This site asks a binder to solve three chemical problems at once: pair with the backbone along the edge of a strand, cover a largely hydrophobic helix face and the loop beside it, and accommodate a glutamate and a lysine on that same helix. The target is a UPF0033 domain-containing protein from the Terrabacteria group, possibly a single domain of it, and the binder is a nanobody. All structures and binding effects here are predicted, not measured, and may be mistaken.

Target sequence: MVVELDLRGSICPGPTVETLAVLKALPPGGRLTVITDYPPARQTIPRLVEQRRCSWRITEDDGKTFHMEIVKGG

Starting nanobody: ELQLVESGGGLVQAGGSLTVSCAASGFTGSWLLEHWSRQAPGKERELVATIDIDGSTEYADTVKGRFTISRDNAKNTLYLQMNSLKPEDTAMYYCARRPLSPHSRLYWGQGTQVTVSG

Predicted structure:
Amino acid sequence: MVVELDLRGSICPGPTVETLAVLKALPPGGRLTVITDYPPARQTIPRLVEQRRCSWRITEDDGKTFHMEIVKGG
Amino acid sequence: ELQLVESGGGLVQAGGSLTVSCAASGFTGSWLLEHWSRQAPGKERELVATIDIDGSTEYADTVKGRFTISRDNAKNTLYLQMNSLKPEDTAMYYCARRPLSPHSRLYWGQGTQVTVSG
């Protein structure tokens, strides 16, 4: 079971592709923390997550790196 | 420690075939996402093929119909079968694999050189 997905330093295939792959593997009600330092991901990951009927919230943000908790099935 | 080692690269004539492999050690579970990328001299690294945990595959338009990504879970190895090779396919080929684990990160191999002459 994946609890944490570290996307820092990932340039290929990109944050949204990586996040989608993990969301497919989560069971309903599963929780995932995504860690990223890629500024556009602040916008694109929430959009992806909501399109998949998942919920999300920011749990940590130091201005460079942010953590997002995602719950599947929500 | 999880490590990825590519092998199978070499020199091949245009029109020929070659299979490159990516063996993993230090992790024996499932893989969330695996891919092959390539980088030719003076160019940026580009995605070639992906395979996800469900076995769904995607290919770059430039290799579609000629390349096949596959995996053998028993050998913990990812493959790229390359057919109808062209000089333009000459590049360093890299595998990347993201394990299904509690603290998942993307791992990269060192690369294997494929050179297509002719």

Numbering is sequential along each chain and follows no antibody scheme. At the start, the nanobody's CDR3 makes backbone hydrogen bonds with target Val3, Glu4 and Asp6, while two CDR1 leucines lie against the helix. Binder Arg98 and Asp52 form salt bridges with target Glu18 and Lys24 respectively, and the framework covers target Cys12 and Pro13. Each mutant is built on, and compared with, the best design so far, called the working design.

## Mutant 1: positions 102 and 104

P102H/S104Y ranks worse than the starting nanobody. Pro102 and Ser104 supply CDR3's backbone bonds to target Val3, Glu4 and Asp6, and the mutant has no reliable placement on the target. Losing proline's rigidity or adding two bulky rings may disturb this pairing.

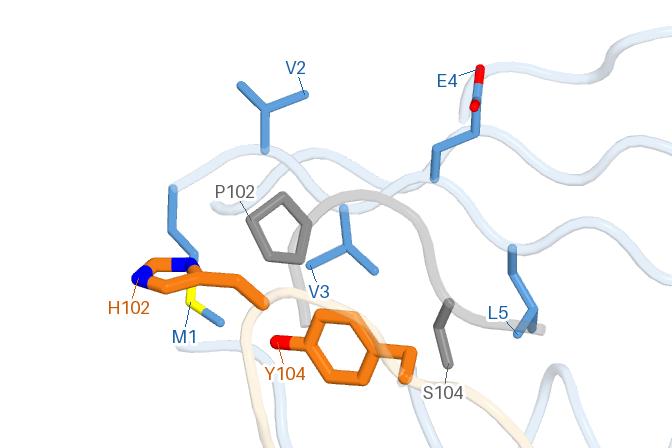
P102H/S104Y beside target Met1 through Leu5, with old side chains gray, new ones orange and target residues blue. Throughout, dashed lines are the polar contacts of just the one model drawn; only those that persist from model to model count as bonds in the text.

## Mutant 2: position 106

L106S is predicted to be harmful. Leu106 in CDR3 only grazes target Ser10, Cys12 and Glu18, yet with serine the binding mode becomes uncertain. Such light contacts do not explain the result, though leucine may help fill space among its present neighbours.

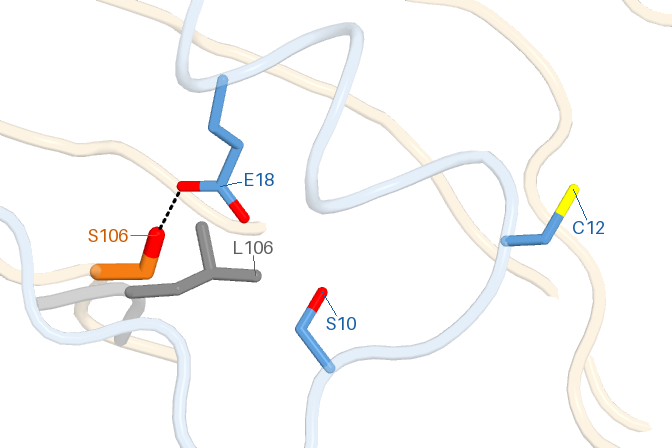
L106S with target Ser10, Cys12 and Glu18.

## Mutant 3: position 106

With L106D, the nanobody is predicted to bind worse. The same lightly engaged leucine is removed, and no dependable complex emerges. Aspartate would bring a negative charge near target Glu18, a plausible extra cost.

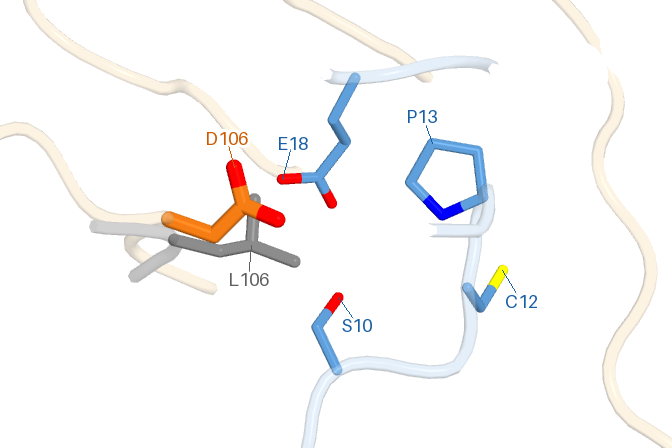
L106D near target Ser10, Cys12, Pro13 and Glu18.

## Mutant 4: positions 35 and 104

H35L/S104N is inferior by the score. His35 in CDR1 rests against target Cys12 and hydrogen bonds to its backbone, a bond that leucine's side chain cannot make. Asparagine meanwhile alters a strand-pairing position. The new contacts are uncertain, and either edit could be responsible.

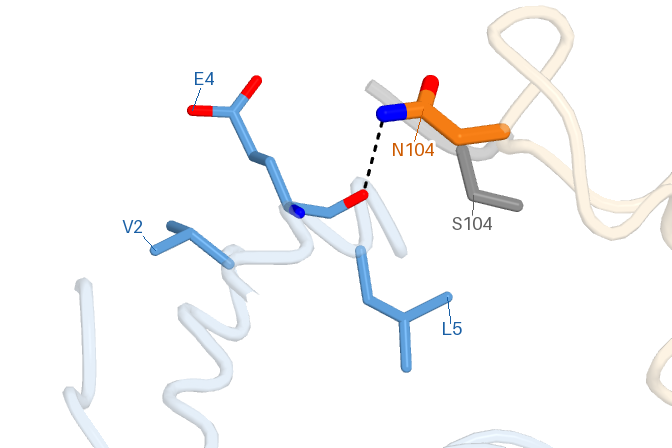
The S104N edit beside target Val2, Glu4 and Leu5.

## Mutant 5: positions 32 and 33

The CDR1 pair L32K/L33N ranks worse. Leu32 covers target Val2 and Val22, while Leu33 lies across target Pro13, Val17, Glu18 and Ala21. A charged residue and a polar amide probably suit this mostly hydrophobic surface poorly, and the mutant finds no clear position on it.

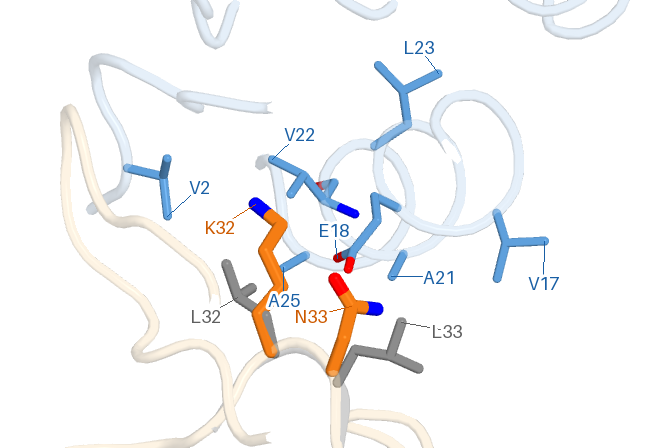
L32K/L33N laid onto the working design's pose, near target Val2, Val17, Glu18, Ala21 and Val22.

## Mutant 6: positions 35 and 100

H35Y/L100N is predicted to bind worse. It replaces the histidine bonded to target Cys12 with a larger ring, and the CDR3 leucine touching target Met1 with a polar group. Crowding and lost hydrophobic contact are both possible, but the modelled complex is too uncertain to tell.

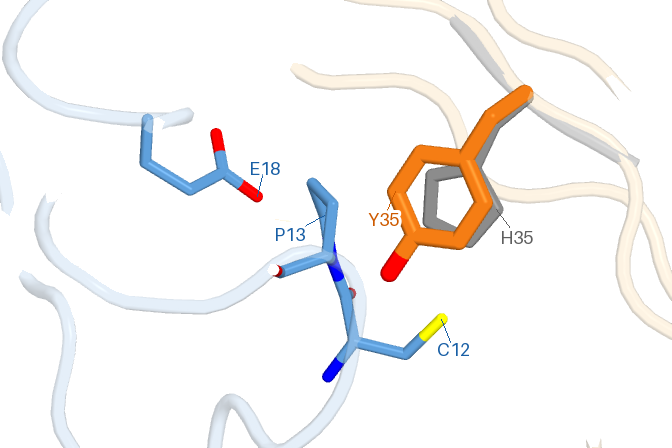
H35Y laid onto the working design's pose, with target Cys12, Pro13 and Glu18.

## Mutant 7: positions 52 and 56

In CDR2, D52M/S56R is predicted to be harmful. Asp52 forms a salt bridge with target Lys24, which binder Ser56 just brushes. Removing the acid and adding arginine could turn attraction into repulsion, although no trustworthy pose is available to show it.

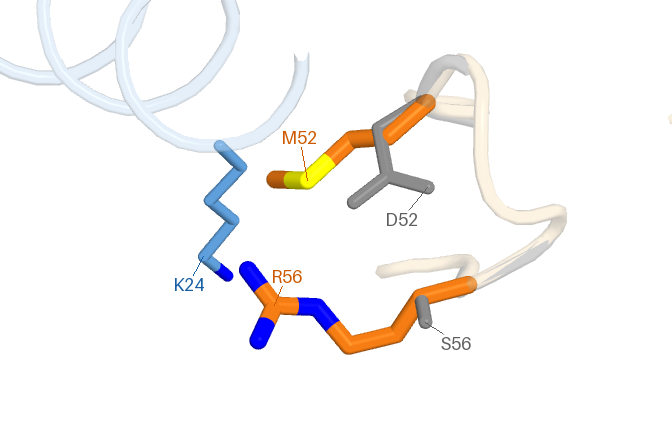
D52M/S56R around target Lys24.

## Mutant 8: positions 33 and 104

L33H/S104H ranks worse than the working design. One histidine replaces the leucine over target Val17 and Ala21, and the other replaces the small serine paired with the target strand. The mutant's placement is unresolved; polarity at the first site or bulk at the second may be the cause.

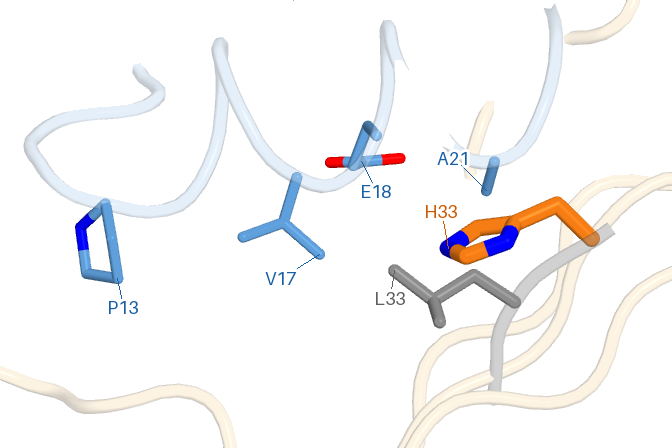
L33H against target Pro13, Val17, Glu18 and Ala21.

## Mutant 9: positions 52 and 98

By the score, D52Y/R98H is inferior. It removes the partners of both target Lys24 and target Glu18. Arg98 in CDR3 also touches target Leu5 and bonds to the backbone of target Asp6. No convincing complex forms, so the two rings presumably fail to make up for what is lost.

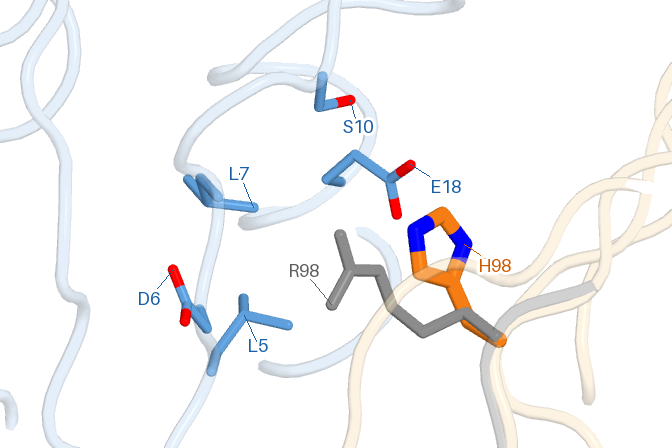
R98H laid onto the working design's pose, near target Leu5, Asp6 and Glu18.

## Mutant 10: positions 103 and 104

H103K/S104T ranks better and becomes the working design. His103 hydrogen bonds to target Glu4, whereas Lys103 lies against that residue, bringing a complementary charge without a modelled salt bridge. Thr104 keeps the backbone bonds to target Glu4 and Asp6 and adds contact with target Leu5. Threonine's extra methyl group and preference for extended backbones plausibly suit a strand edge, but the gain belongs to the two edits together.

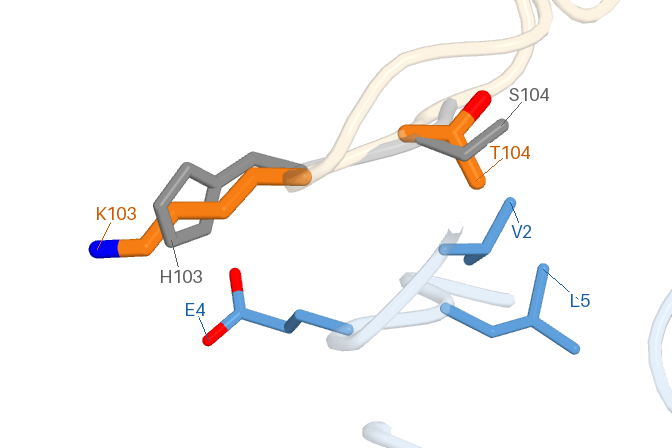
H103K/S104T beside target Val2, Glu4 and Leu5.

## Mutant 11: positions 52 and 104

D52W/T104H is predicted to bind far worse than the new working design. It gives up the salt bridge to target Lys24 along with the threonine that fits against target Leu5. Both replacements are larger and may be hard to accommodate, and the nanobody can no longer be placed with any certainty.

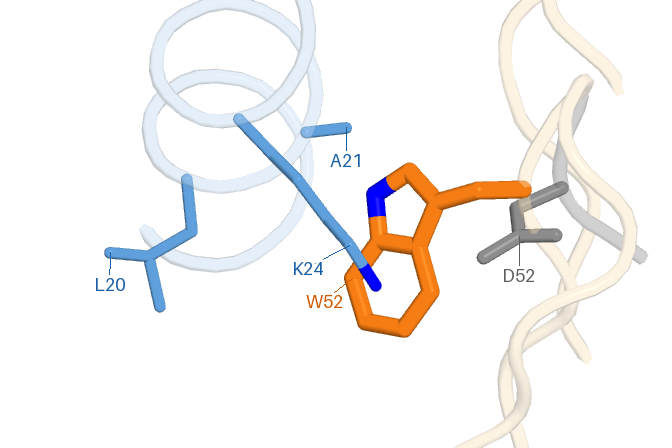
D52W near target Leu20, Ala21 and Lys24.

## Mutant 12: positions 101 and 104

S101V/T104H ranks far worse. Ser101 makes only glancing contact with target Met1 and Val2, while Thr104 pairs with the strand. The mutant has no well-defined binding mode. Histidine at 104 recurs in losing mutants, which makes it a suspect, but the valine may also contribute.

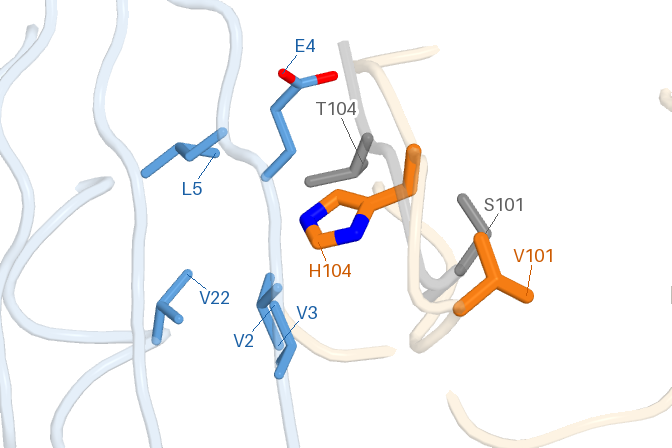
S101V/T104H with target Val2 through Leu5 and Val22.

## Mutant 13: positions 33 and 106

L33F/L106V is predicted to be harmful. In the working design, Leu33 touches target Val17 and Glu18; phenylalanine instead covers Pro13, Val17 and Ala21. The shorter Val106 loses leucine's contact with target Ser10, and binder Arg98 stops packing against target Glu18. Wider coverage by the ring apparently does not offset these losses.

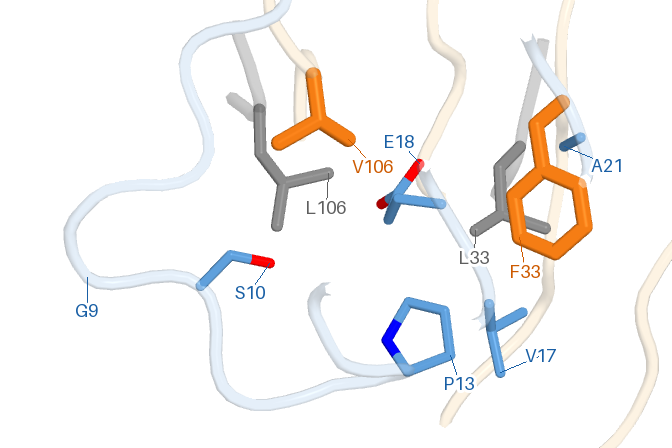
L33F/L106V among target Ser10, Pro13, Val17, Glu18 and Ala21.

## Mutant 14: positions 98 and 106

R98V/L106S is superior by the score, and both edits are carried forward. The nanobody shifts on the target. Val98 still touches target Glu18 but gives up arginine's salt bridge and its contacts with target Leu5 and Asp6. Ser106 now hydrogen bonds to target Ser10 and Glu18, while binder His35 also bonds to Glu18 and meets target Val17. Binder Ser37 reaches target Pro13, and Thr104 loses contact with target Leu5.

L106S alone ranks worse in the starting nanobody, so its effect appears to depend on context. One reading is that removing the long arginine lets serine and histidine take over as the glutamate's polar partners.

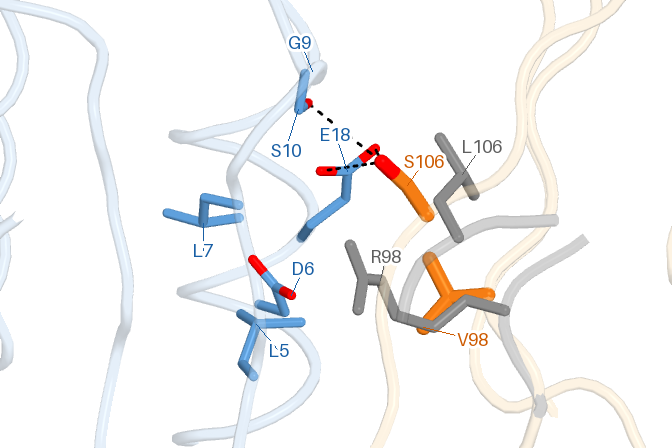
R98V/L106S with target Leu5, Asp6, Ser10 and Glu18.

## Mutant 15: position 101

S101T is predicted to be helpful and joins the working design. Like serine, threonine only skims target Met1 and Val2, so direct contact does not explain the gain. Elsewhere, framework Trp108 gains contact with target Ser10 and Ile11, while binder Ser37 leaves target Pro13. The branched side chain may act by shaping CDR3.

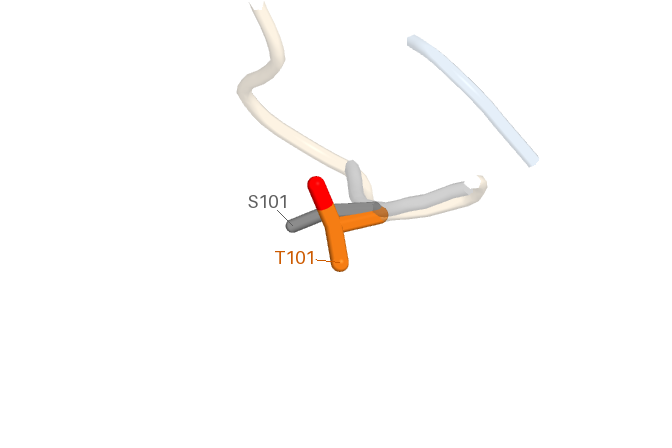
S101T, with no target residue close enough to be drawn.

## Mutant 16: position 101

With T101G, the design ranks far worse. The faint contact with target Met1 and Val2 persists, but binder Asp52 loses its salt bridge to target Lys24, and Ser106 loses its bond to target Ser10. Binder Trp108 trades packing against that serine for a hydrogen bond, and new contacts form with target Pro13 and Gly14. Glycine's flexibility may loosen CDR3 enough to affect distant parts of the interface.

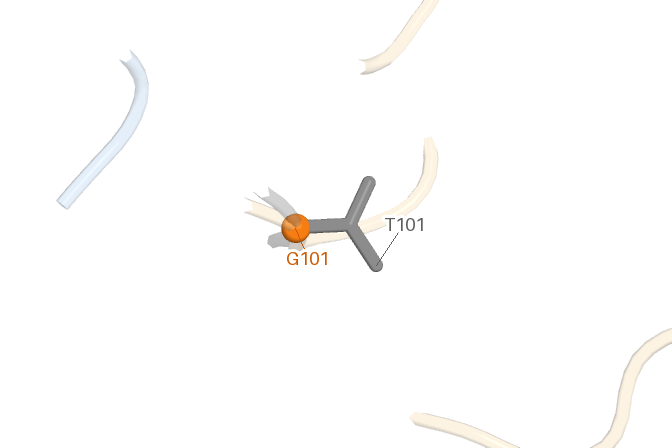
T101G, with no target residue near enough to appear.

## Mutant 17: positions 101 and 104

T101G/T104S is far inferior by the score. Ser104 retains threonine's backbone bonds and its contact with target Val2, and Gly101 remains peripheral. Binder Ser106 gains a backbone bond to target Asp6, but both it and Trp108 lose contacts with target Ser10, and framework Leu47 leaves target Val17. Since T101G alone causes a large drop, this says little against serine at 104.

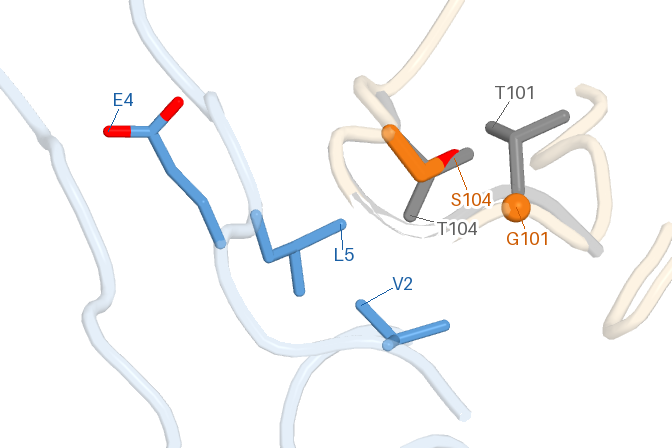
T101G/T104S beside target Val2, Glu4 and Leu5.

## Mutant 18: positions 101 and 104

The T101Y/T104H mutant is predicted to bind far worse. Tyr101 has no lasting target contact, and His104 lies against target Leu5 and Val22 without threonine's backbone bonds. The nanobody moves, taking its Leu33 from target Val17 and Glu18 over to Lys24 and breaking the bond between binder His35 and Glu18. The new packing seems a poor substitute for strand pairing.

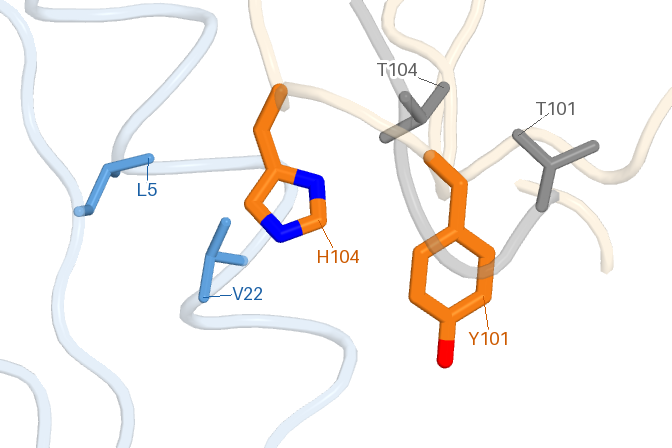
T101Y/T104H with the old binder laid onto the new pose, near target Leu5 and Val22.

## Mutant 19: position 106

S106Y ranks far worse. In place of serine's hydrogen bonds to target Ser10 and Glu18, tyrosine contacts target Leu5, Leu7, Glu18 and Val22 and bonds to the Glu18 backbone. The pose changes: binder Leu32 leaves target Val22 for Val3 and Leu26, and binder Leu33 leaves Val17 and Glu18 for Val22. The large ring probably wins its contacts by displacing the rest of the interface.

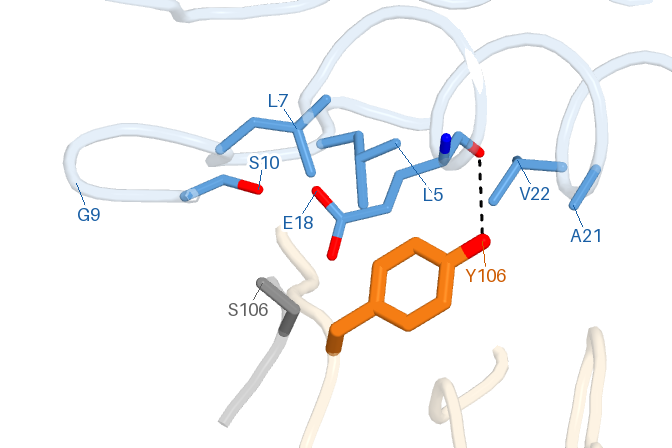
S106Y among target Leu5, Leu7, Ser10, Glu18 and Val22.

## The final design

The best design is mutant 15, which carries R98V/S101T/H103K/T104/S106 in CDR3, the last two from S104T/L106S. It ranks far better than the starting nanobody, and its predicted interface is well defined.

Final nanobody: ELQLVESGGGLVQAGGSLTVSCAASGFTGSWLLEHWSRQAPGKERELVATIDIDGSTEYADTVKGRFTISRDNAKNTLYLQMNSLKPEDTAMYYCARVPLTPKTRSYWGQGTQVTVSG

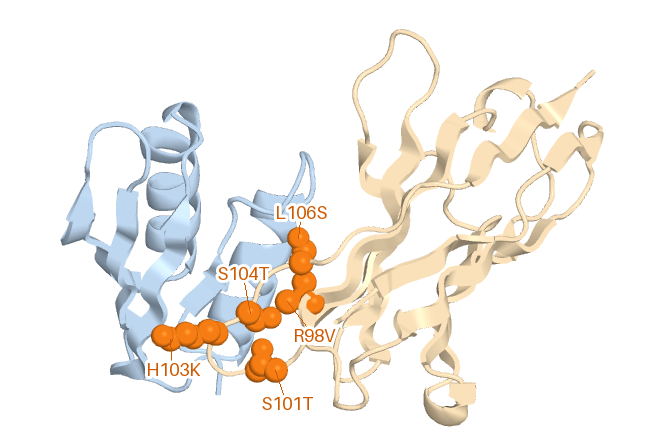
The whole final complex, with the target pale blue, the binder pale orange and side chains that differ from the start as orange spheres.

## What this target wants from a binder

The predictions favor a CDR3 that pairs with the backbone of target Val3, Glu4 and Asp6 through Pro102 and Thr104, with Lys103 and Arg105 lying against the two acids. Position 104 appears to need a compact side chain: every mutant with tyrosine, asparagine or histidine there ranks worse, though each carries a second edit. At 101, threonine is favored over serine and strongly over glycine, despite hardly meeting the target.

Around target Glu18, the favored arrangement is a small hydrophobic Val98 with hydrogen bonds from Ser106 and His35. Val98 and Ser106 are best treated as a pair, since serine ranks worse in the starting background with arginine at 98. Aspartate and tyrosine at 106 are each disfavored where tried.

On the helix, the final model keeps hydrophobic Leu32 and Leu33 over target Val17, Ala21 and Val22, and acidic Asp52 opposite target Lys24. Polar replacements for the leucines and uncharged ones for the aspartate look best avoided, although that evidence comes from double mutants. Framework Arg45, Leu47 and Trp108, untested by edits, cover the target loop at Ser10, Ile11 and Pro13. Overall, the predictions favor modest side chains that preserve strand, helix and loop contacts together over large ones that add local contacts at the expense of the rest.